Interviewer: The target is a DUF4279 domain-containing protein from Paenibacillus: MEKTSIIARFKIYADDFSIDDVSNVLQKDPSDFTIKGQQGKFTVAKETSWNIYTPMSESLDVNQQLGELLSILRPKKVQLLELKDKYQLNYLFSIIIKIKNNQTPAIYFEHDIIEFAHDIKAEFDIDLYVS

The starting binder is a nanobody, numbered sequentially along its chain: QVQLQESGGGLVQAGGSLRLSCAASGRTSSLLSMGWFRQAPGKEREFVATIIFLDDSTYYTDSVKGRFTISRDNAKNTVYLQMNSLKPDDTAVYYCAAGFALPPDVDFPSQYAYWGQGTQVTVSS

Modelled complex:
Amino acid sequence: MEKTSIIARFKIYADDFSIDDVSNVLQKDPSDFTIKGQQGKFTVAKETSWNIYTPMSESLDVNQQLGELLSILRPKKVQLLELKDKYQLNYLFSIIIKIKNNQTPAIYFEHDIIEFAHDIKAEFDIDLYVS
Amino acid sequence: QVQLQESGGGLVQAGGSLRLSCAASGRTSSLLSMGWFRQAPGKEREFVATIIFLDDSTYYTDSVKGRFTISRDNAKNTVYLQMNSLKPDDTAVYYCAAGFALPPDVDFPSQYAYWGQGTQVTVSS
């Protein structure tokens, strides 16, 4: 029986910035990226973005996944603030949930995540896939 | 940390069929999508098809719709491309790709962190 699973993403985006510069400053390669204006078969990329993802995990608690992102990002807070000023970047935490068999996860935000997101002016996005 | 191995390529007459396989190994639990790109001699790498692991939705480039079918076997961490009604224009090296691609960006190669070495498909007239 398939179980509910969660993946979390941290997204850095803006109209224009250097993917390589962000990777070098953060000492972290992105899981994937887009370049604004890149022509695709289905759309034109509407923004430049730099993304990292947690592994997908069978979990009923979104804070487990957010905690994994936080462990990567908290040591880099100064660099994130410097990059935001340099490029006028936007920061987004996305929570992507595949819900199975009516096993809904706990969706709440612990103080550590709230404080960090506030400090870097990040927003949250939740995508639910019910089947 | 994810390795992809393609198989199933070869030489086939126009109108024939081939089935490509891509086996994923390593830390595959983090993947959101797997798909296929192709590159013909002298051309840029072209999106062919992808499957999204969240809902099993599938996406195809227009030239292969109705002829190619992408599918997956969760138990074996393997994705397949069934290619029917093959045309000489389908001749290319076919690359398996895996990563975090989600709609509408499924056809951007930068959305795929992991790539196979490619398998040759040759369709003779």

Where do they meet?

Designer: The binder's CDR3 lies along the target's S31–T34 strand and Q38–A45 loop, whose F42 also meets binder F47 and Y59. CDR1 touches target I7, Y53 and P55, while CDR2 reaches target I96, K98 and Y129. All structures and binding effects here are inferred by computation, not observed.

Interviewer: The first step mutates the binder's CDR3 with F100E and S110Y. What happens?

Designer: Predicted affinity falls. F100 rests against target S31 and Y53, and S110 hydrogen-bonds to the backbone of target F33. The variant has no reliable modelled pose, so its contacts are unknown. Charge on an aromatic patch or crowding beside the strand could be responsible.

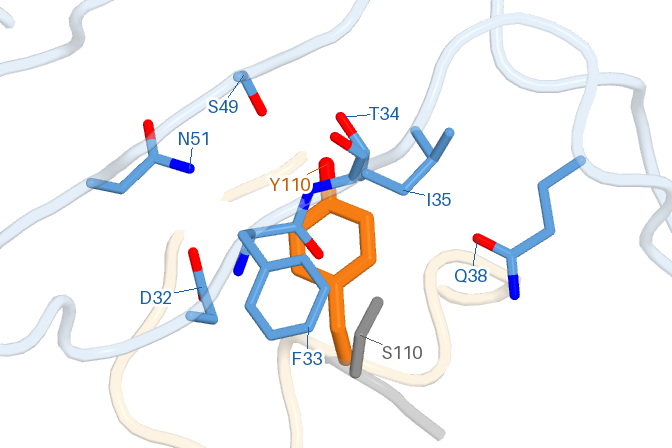
S110Y is overlaid on the earlier pose near target F33 and Q38, with the old side chain gray, the new one orange and target residues blue. The close-ups each come from a single predicted structure, whose polar contacts are dashed; some don't hold up in repeat predictions, and the text doesn't count them.

Interviewer: What about S29N in CDR1 with D105Y in CDR3?

Designer: That is a large predicted gain, and both enter the running best. Like the serine, N29 only grazes target M56. D105 hardly reaches target T34 and T43, whereas Y105 lies against both and A45. The broad ring probably supplies the benefit, though neither mutation is tested alone.

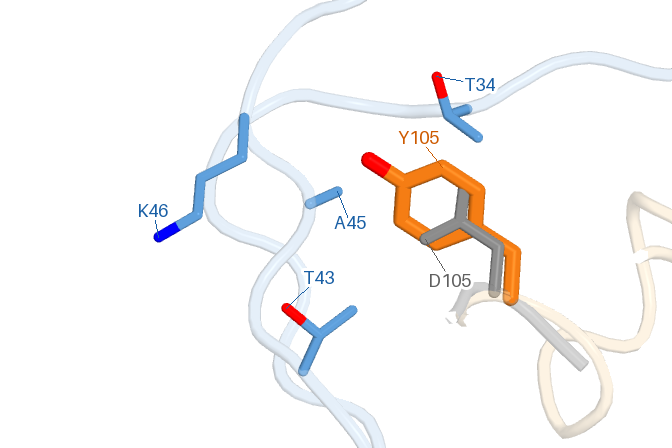
D105Y is shown with target T34, T43, A45 and K46.

Interviewer: And S110G with A113K, both in CDR3?

Designer: The variant is expected to be a weaker binder. G110 gives up serine's hydrogen bonds and packing with target F33, while K113 only brushes target P30 and S31. Glycine has no hydroxyl and makes the backbone more flexible, which may loosen the hold on the strand.

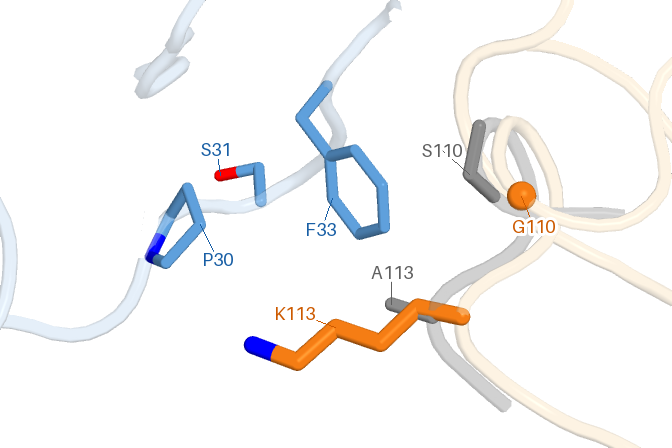
S110G and A113K appear with target P30, S31 and F33.

Interviewer: Suppose those positions take S110N and A113T instead?

Designer: Predicted affinity is about unchanged, so the running best stays. N110 keeps the bonds to target F33 and adds one to Q38, and T113 bonds to the backbone of target S31. Extra hydrogen bonds need not help, perhaps because they replace bonds to water.

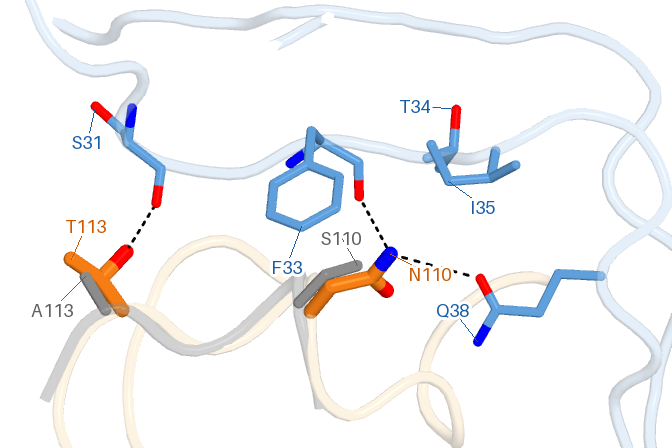
S110N and A113T are drawn with target S31, F33 and Q38.

Interviewer: How do P104L and Y105F fare in CDR3?

Designer: They rank far lower. L104 still meets target T43, and F105 covers T34, T43 and A45 as tyrosine does, so the contacts don't explain it. Proline's rigidity or tyrosine's hydroxyl may matter.

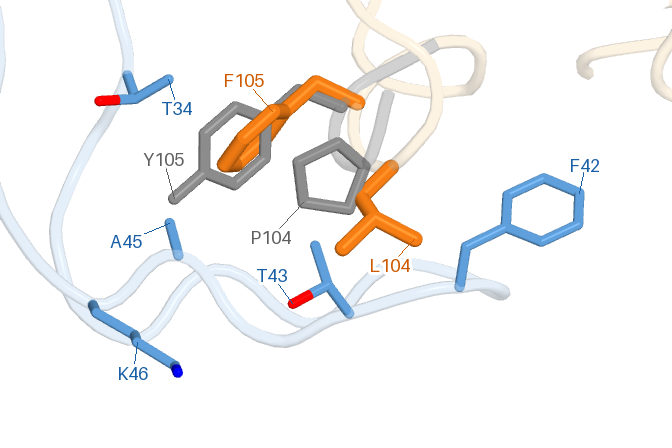
Y105F and P104L are shown near target T34, T43 and A45.

Interviewer: Next is L54I in CDR2, with S110N.

Designer: This is predicted to bind much worse. L54 nestles against target I96, K98 and Y129; isoleucine loses I96, although its backbone bonds to K98. N110 reaches target Q38 but loses the bonds to F33. Since S110N is tolerated with A113T, I suspect that isoleucine, branching closer to the backbone, fits poorly.

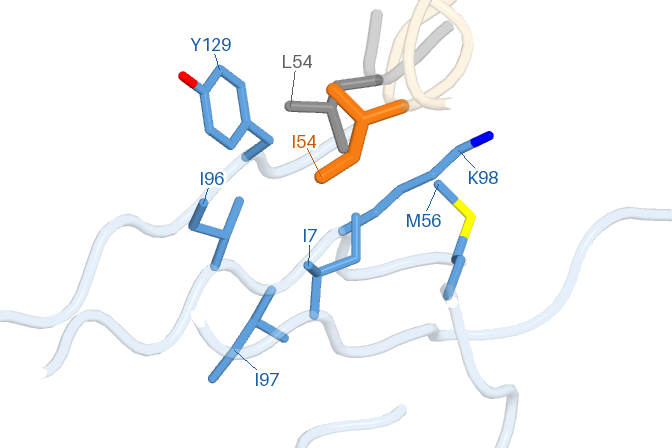
L54I is seen with target I96, K98 and Y129.

Interviewer: What of L54K with F100Y?

Designer: Predicted affinity falls sharply. K54 retains only target Y129 and puts a positive charge near target K98, plausibly a poor exchange for leucine. Y100 keeps phenylalanine's contacts with target I7, S31 and Y53, though its hydroxyl could carry a cost too.

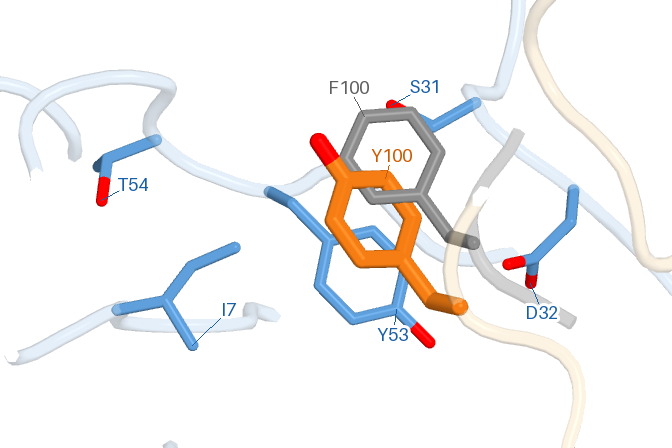
F100Y is shown with target I7, S31 and Y53.

Interviewer: And N29F alongside S110N?

Designer: The pair ranks lower. F29 spreads over target M56, S57 and E58, where asparagine only skims M56. N110 keeps one bond to target F33 but loses the backbone-to-backbone link. The ring's added contact may be worth less than that link.

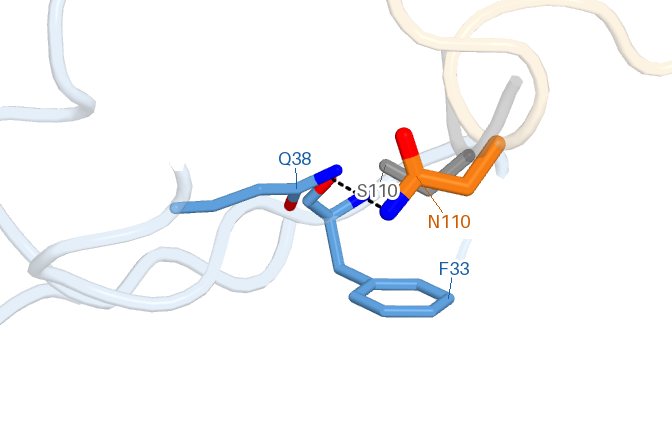
S110N appears beside target F33 and Q38.

Interviewer: What do V106L and F108W do in CDR3?

Designer: They bring a large predicted loss. L106 touches target F42 as valine does. W108 keeps target Q38, G40 and A45 but trades Q39 for T43 and V44, and binder Y59 loses target F42. The added bulk may disturb the fit around this loop.

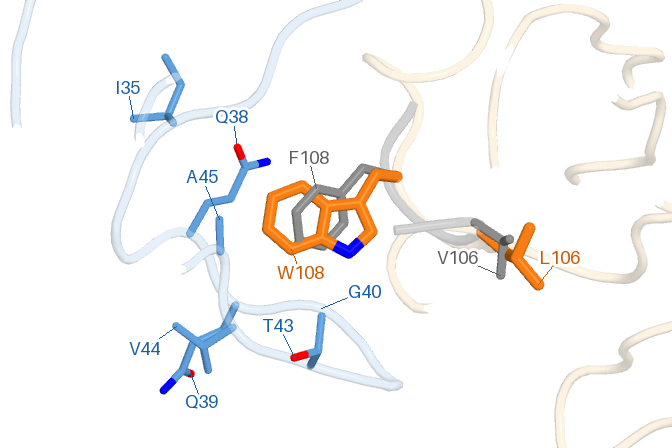
F108W and V106L are drawn with the target loop from Q38 to A45.

Interviewer: How about F108Y with A113K?

Designer: This is expected to be a stronger binder, and it becomes the running best. Y108 keeps most of phenylalanine's packing and adds hydrogen bonds to the backbone of target Q38, G40, T43 and A45. A loop's free backbone groups suit a well-placed hydroxyl. K113 hardly touches the target, so tyrosine is the likelier cause.

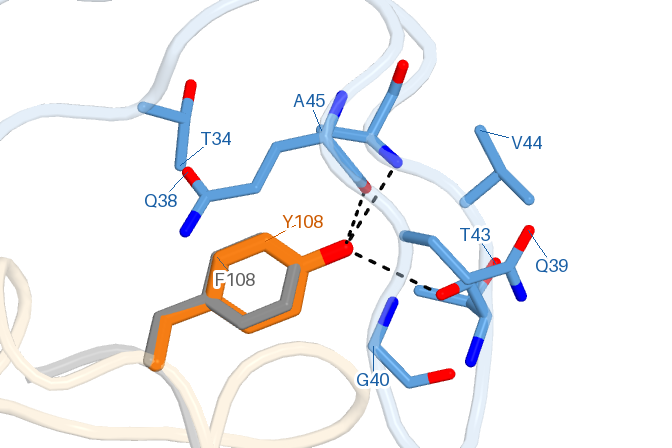
F108Y is shown with target Q38, G40, T43 and A45.

Interviewer: Then comes L54E with F100L.

Designer: Predicted affinity drops steeply. E54 keeps target Y129 but loses I96, and L100 keeps target Y53 but loses I7 and S31. Binder L32 also lets go of target I7 and Y53. A carboxylate and a smaller side chain probably cover these hydrophobic surfaces less well.

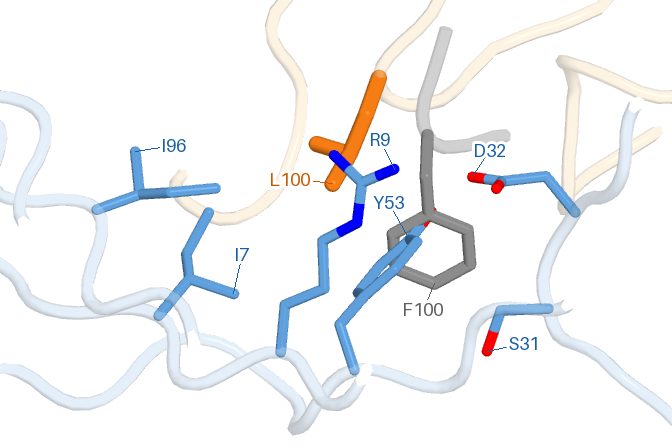
F100L is seen with target I7, S31 and Y53.

Interviewer: What about L31V in CDR1 and I52N in CDR2?

Designer: They are predicted to bind better, and both join the running best. L31 only brushes target M56, while V31 and both residues at 52 make no lasting target contact. Binder N29 now packs against target M56, but binder L32 loses target Y53 and binder F100 loses target S31. The contacts give no clear reason; loop shape may be involved.

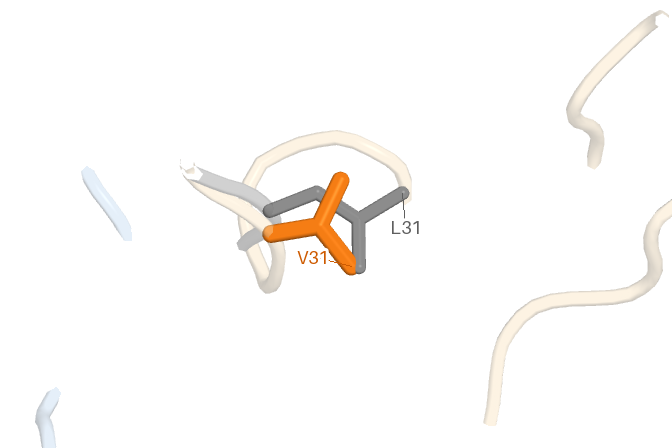
L31V is shown with no target residue near enough to draw.

Interviewer: And L54Y with F100W?

Designer: That ranks much lower. Y54 adds target M56 and K98 to leucine's contacts and bonds to the backbone of I96. W100 trades target I7 for S31, and binder N29 loses its packing on target M56. Despite touching more residues, the larger rings may fit less well.

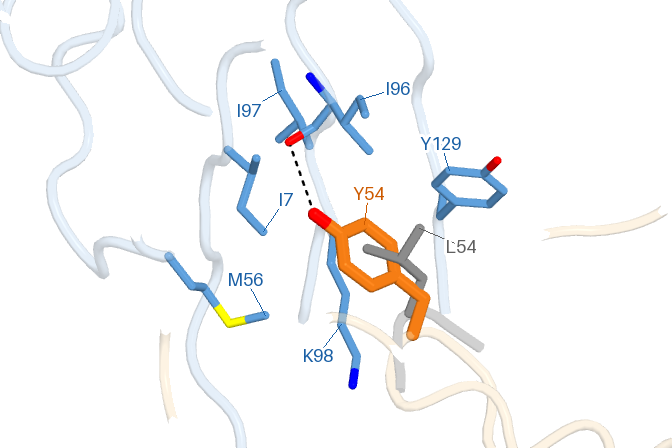
L54Y appears with target M56, I96, K98 and Y129.

Interviewer: N29F and S110N return on the present running best. What follows?

Designer: A predicted loss. N29 now packs against target M56 and bonds to its backbone, whereas F29 has no stable contact. N110 retains serine's contacts with target F33 and adds a bond to Q38, which points to position 29 as the likelier cost here.

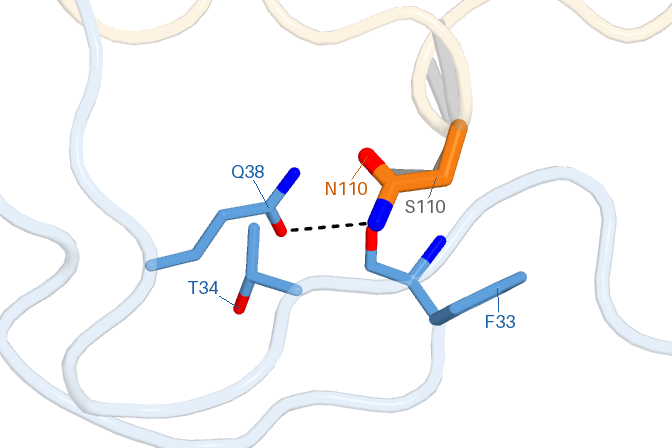
S110N is drawn with target F33, T34 and Q38.

Interviewer: What happens with D55S in CDR2 and D107H in CDR3?

Designer: The variant is expected to be a far weaker binder. S55 largely withdraws from target Y129. D107 lies against target G40, K41 and F42 and bonds to the K41 backbone, while H107 merely grazes K41. Binder P104 and V106 lose their contacts too, suggesting that aspartate helps seat this stretch.

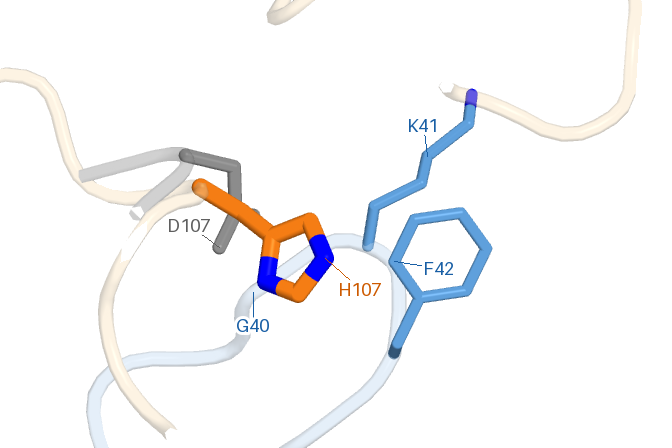
D107H is shown with target G40, K41 and F42.

Interviewer: And Y108R with S110E?

Designer: Predicted affinity falls a long way. The tyrosine bonded into the target loop and the serine bonded to target F33 both give way to long, charged side chains. Those may suit neither spot, but no dependable pose emerges to show it.

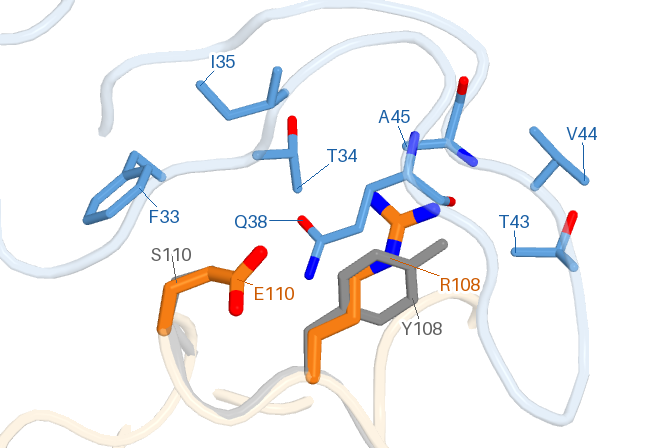
Y108R and S110E are overlaid on the earlier pose near target F33, Q38 and A45.

Interviewer: How do F53P in CDR2 and Q111F in CDR3 compare?

Designer: They are predicted to bind far worse. P53 preserves the backbone bond to target K98, but neighbouring binder D55 loses target Y129. F111 covers target D32, F33 and T34, yet lacks glutamine's bond to the F33 backbone. That missing bond, or proline reshaping CDR2, could account for it.

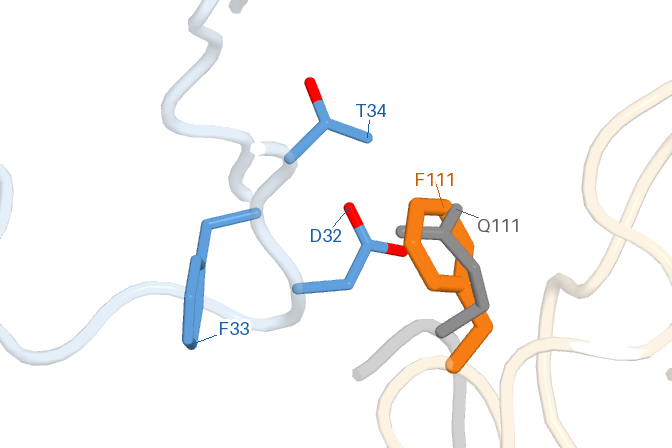
Q111F is seen with target D32, F33 and T34.

Interviewer: What about Y108F with S110G?

Designer: This ranks lower. F108 still packs into the target loop but forfeits tyrosine's hydrogen bonds, and G110 loses the bond and packing with target F33. Both hydroxyls disappear together, so their shares can't be separated.

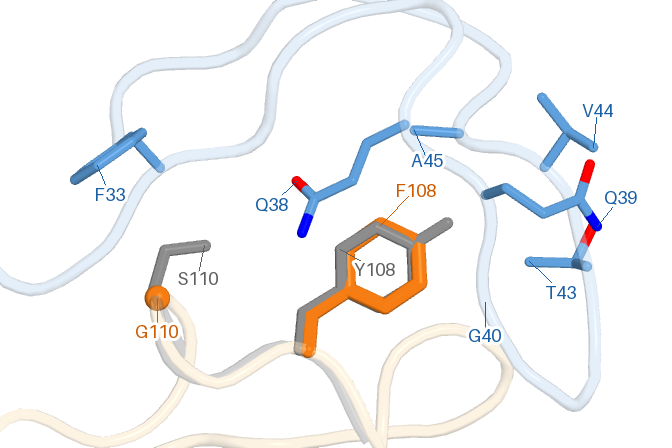
Y108F and S110G are shown with target F33, Q38, G40, T43 and A45.

Interviewer: Which design comes out best overall?

Designer: The one carrying S29N, L31V, I52N, D105Y, F108Y and A113K: QVQLQESGGGLVQAGGSLRLSCAASGRTNSVLSMGWFRQAPGKEREFVATINFLDDSTYYTDSVKGRFTISRDNAKNTVYLQMNSLKPDDTAVYYCAAGFALPPYVDYPSQYKYWGQGTQVTVSS

It is predicted to bind far better than the start, with a confidently modelled interface. Its framework R72 also forms a salt bridge with target E2, though it sits near the like-charged target K98.

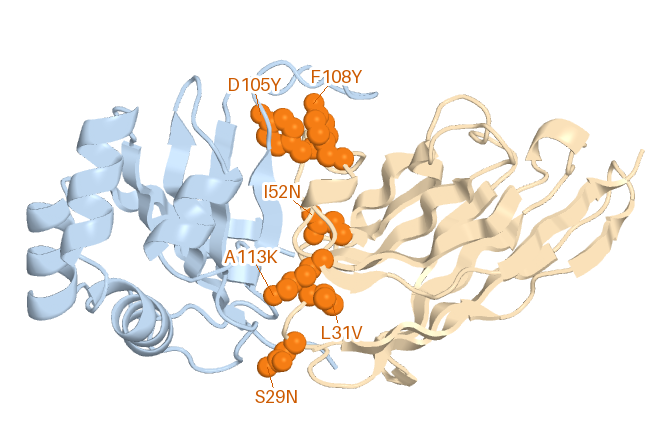
The final complex shows the target in pale blue, the binder in pale orange and the changed side chains as orange spheres.

Interviewer: So what does this target want from a binder?

Designer: The predictions favor a CDR3 that combines packing with bonds to the target's backbone. At the target's Q38–A45 loop, that means tyrosines at binder 105 and 108 and aspartate at 107, with P104 and V106 retained. Target F33 suits binder Q111 and a small polar residue at 110, preferably serine. Binder N29 holds target M56. The hydrophobic patches favor binder L54 against target I96 and Y129, and binder F100 against target I7 and Y53.

They disfavor variants with charge at binder 54, 100 or 108, glycine at 110, phenylalanine at 29, or tryptophan at 100 or 108. Because the mutations come in pairs, each preference is an inference, but close fit seems to count for more than simply touching more of the target.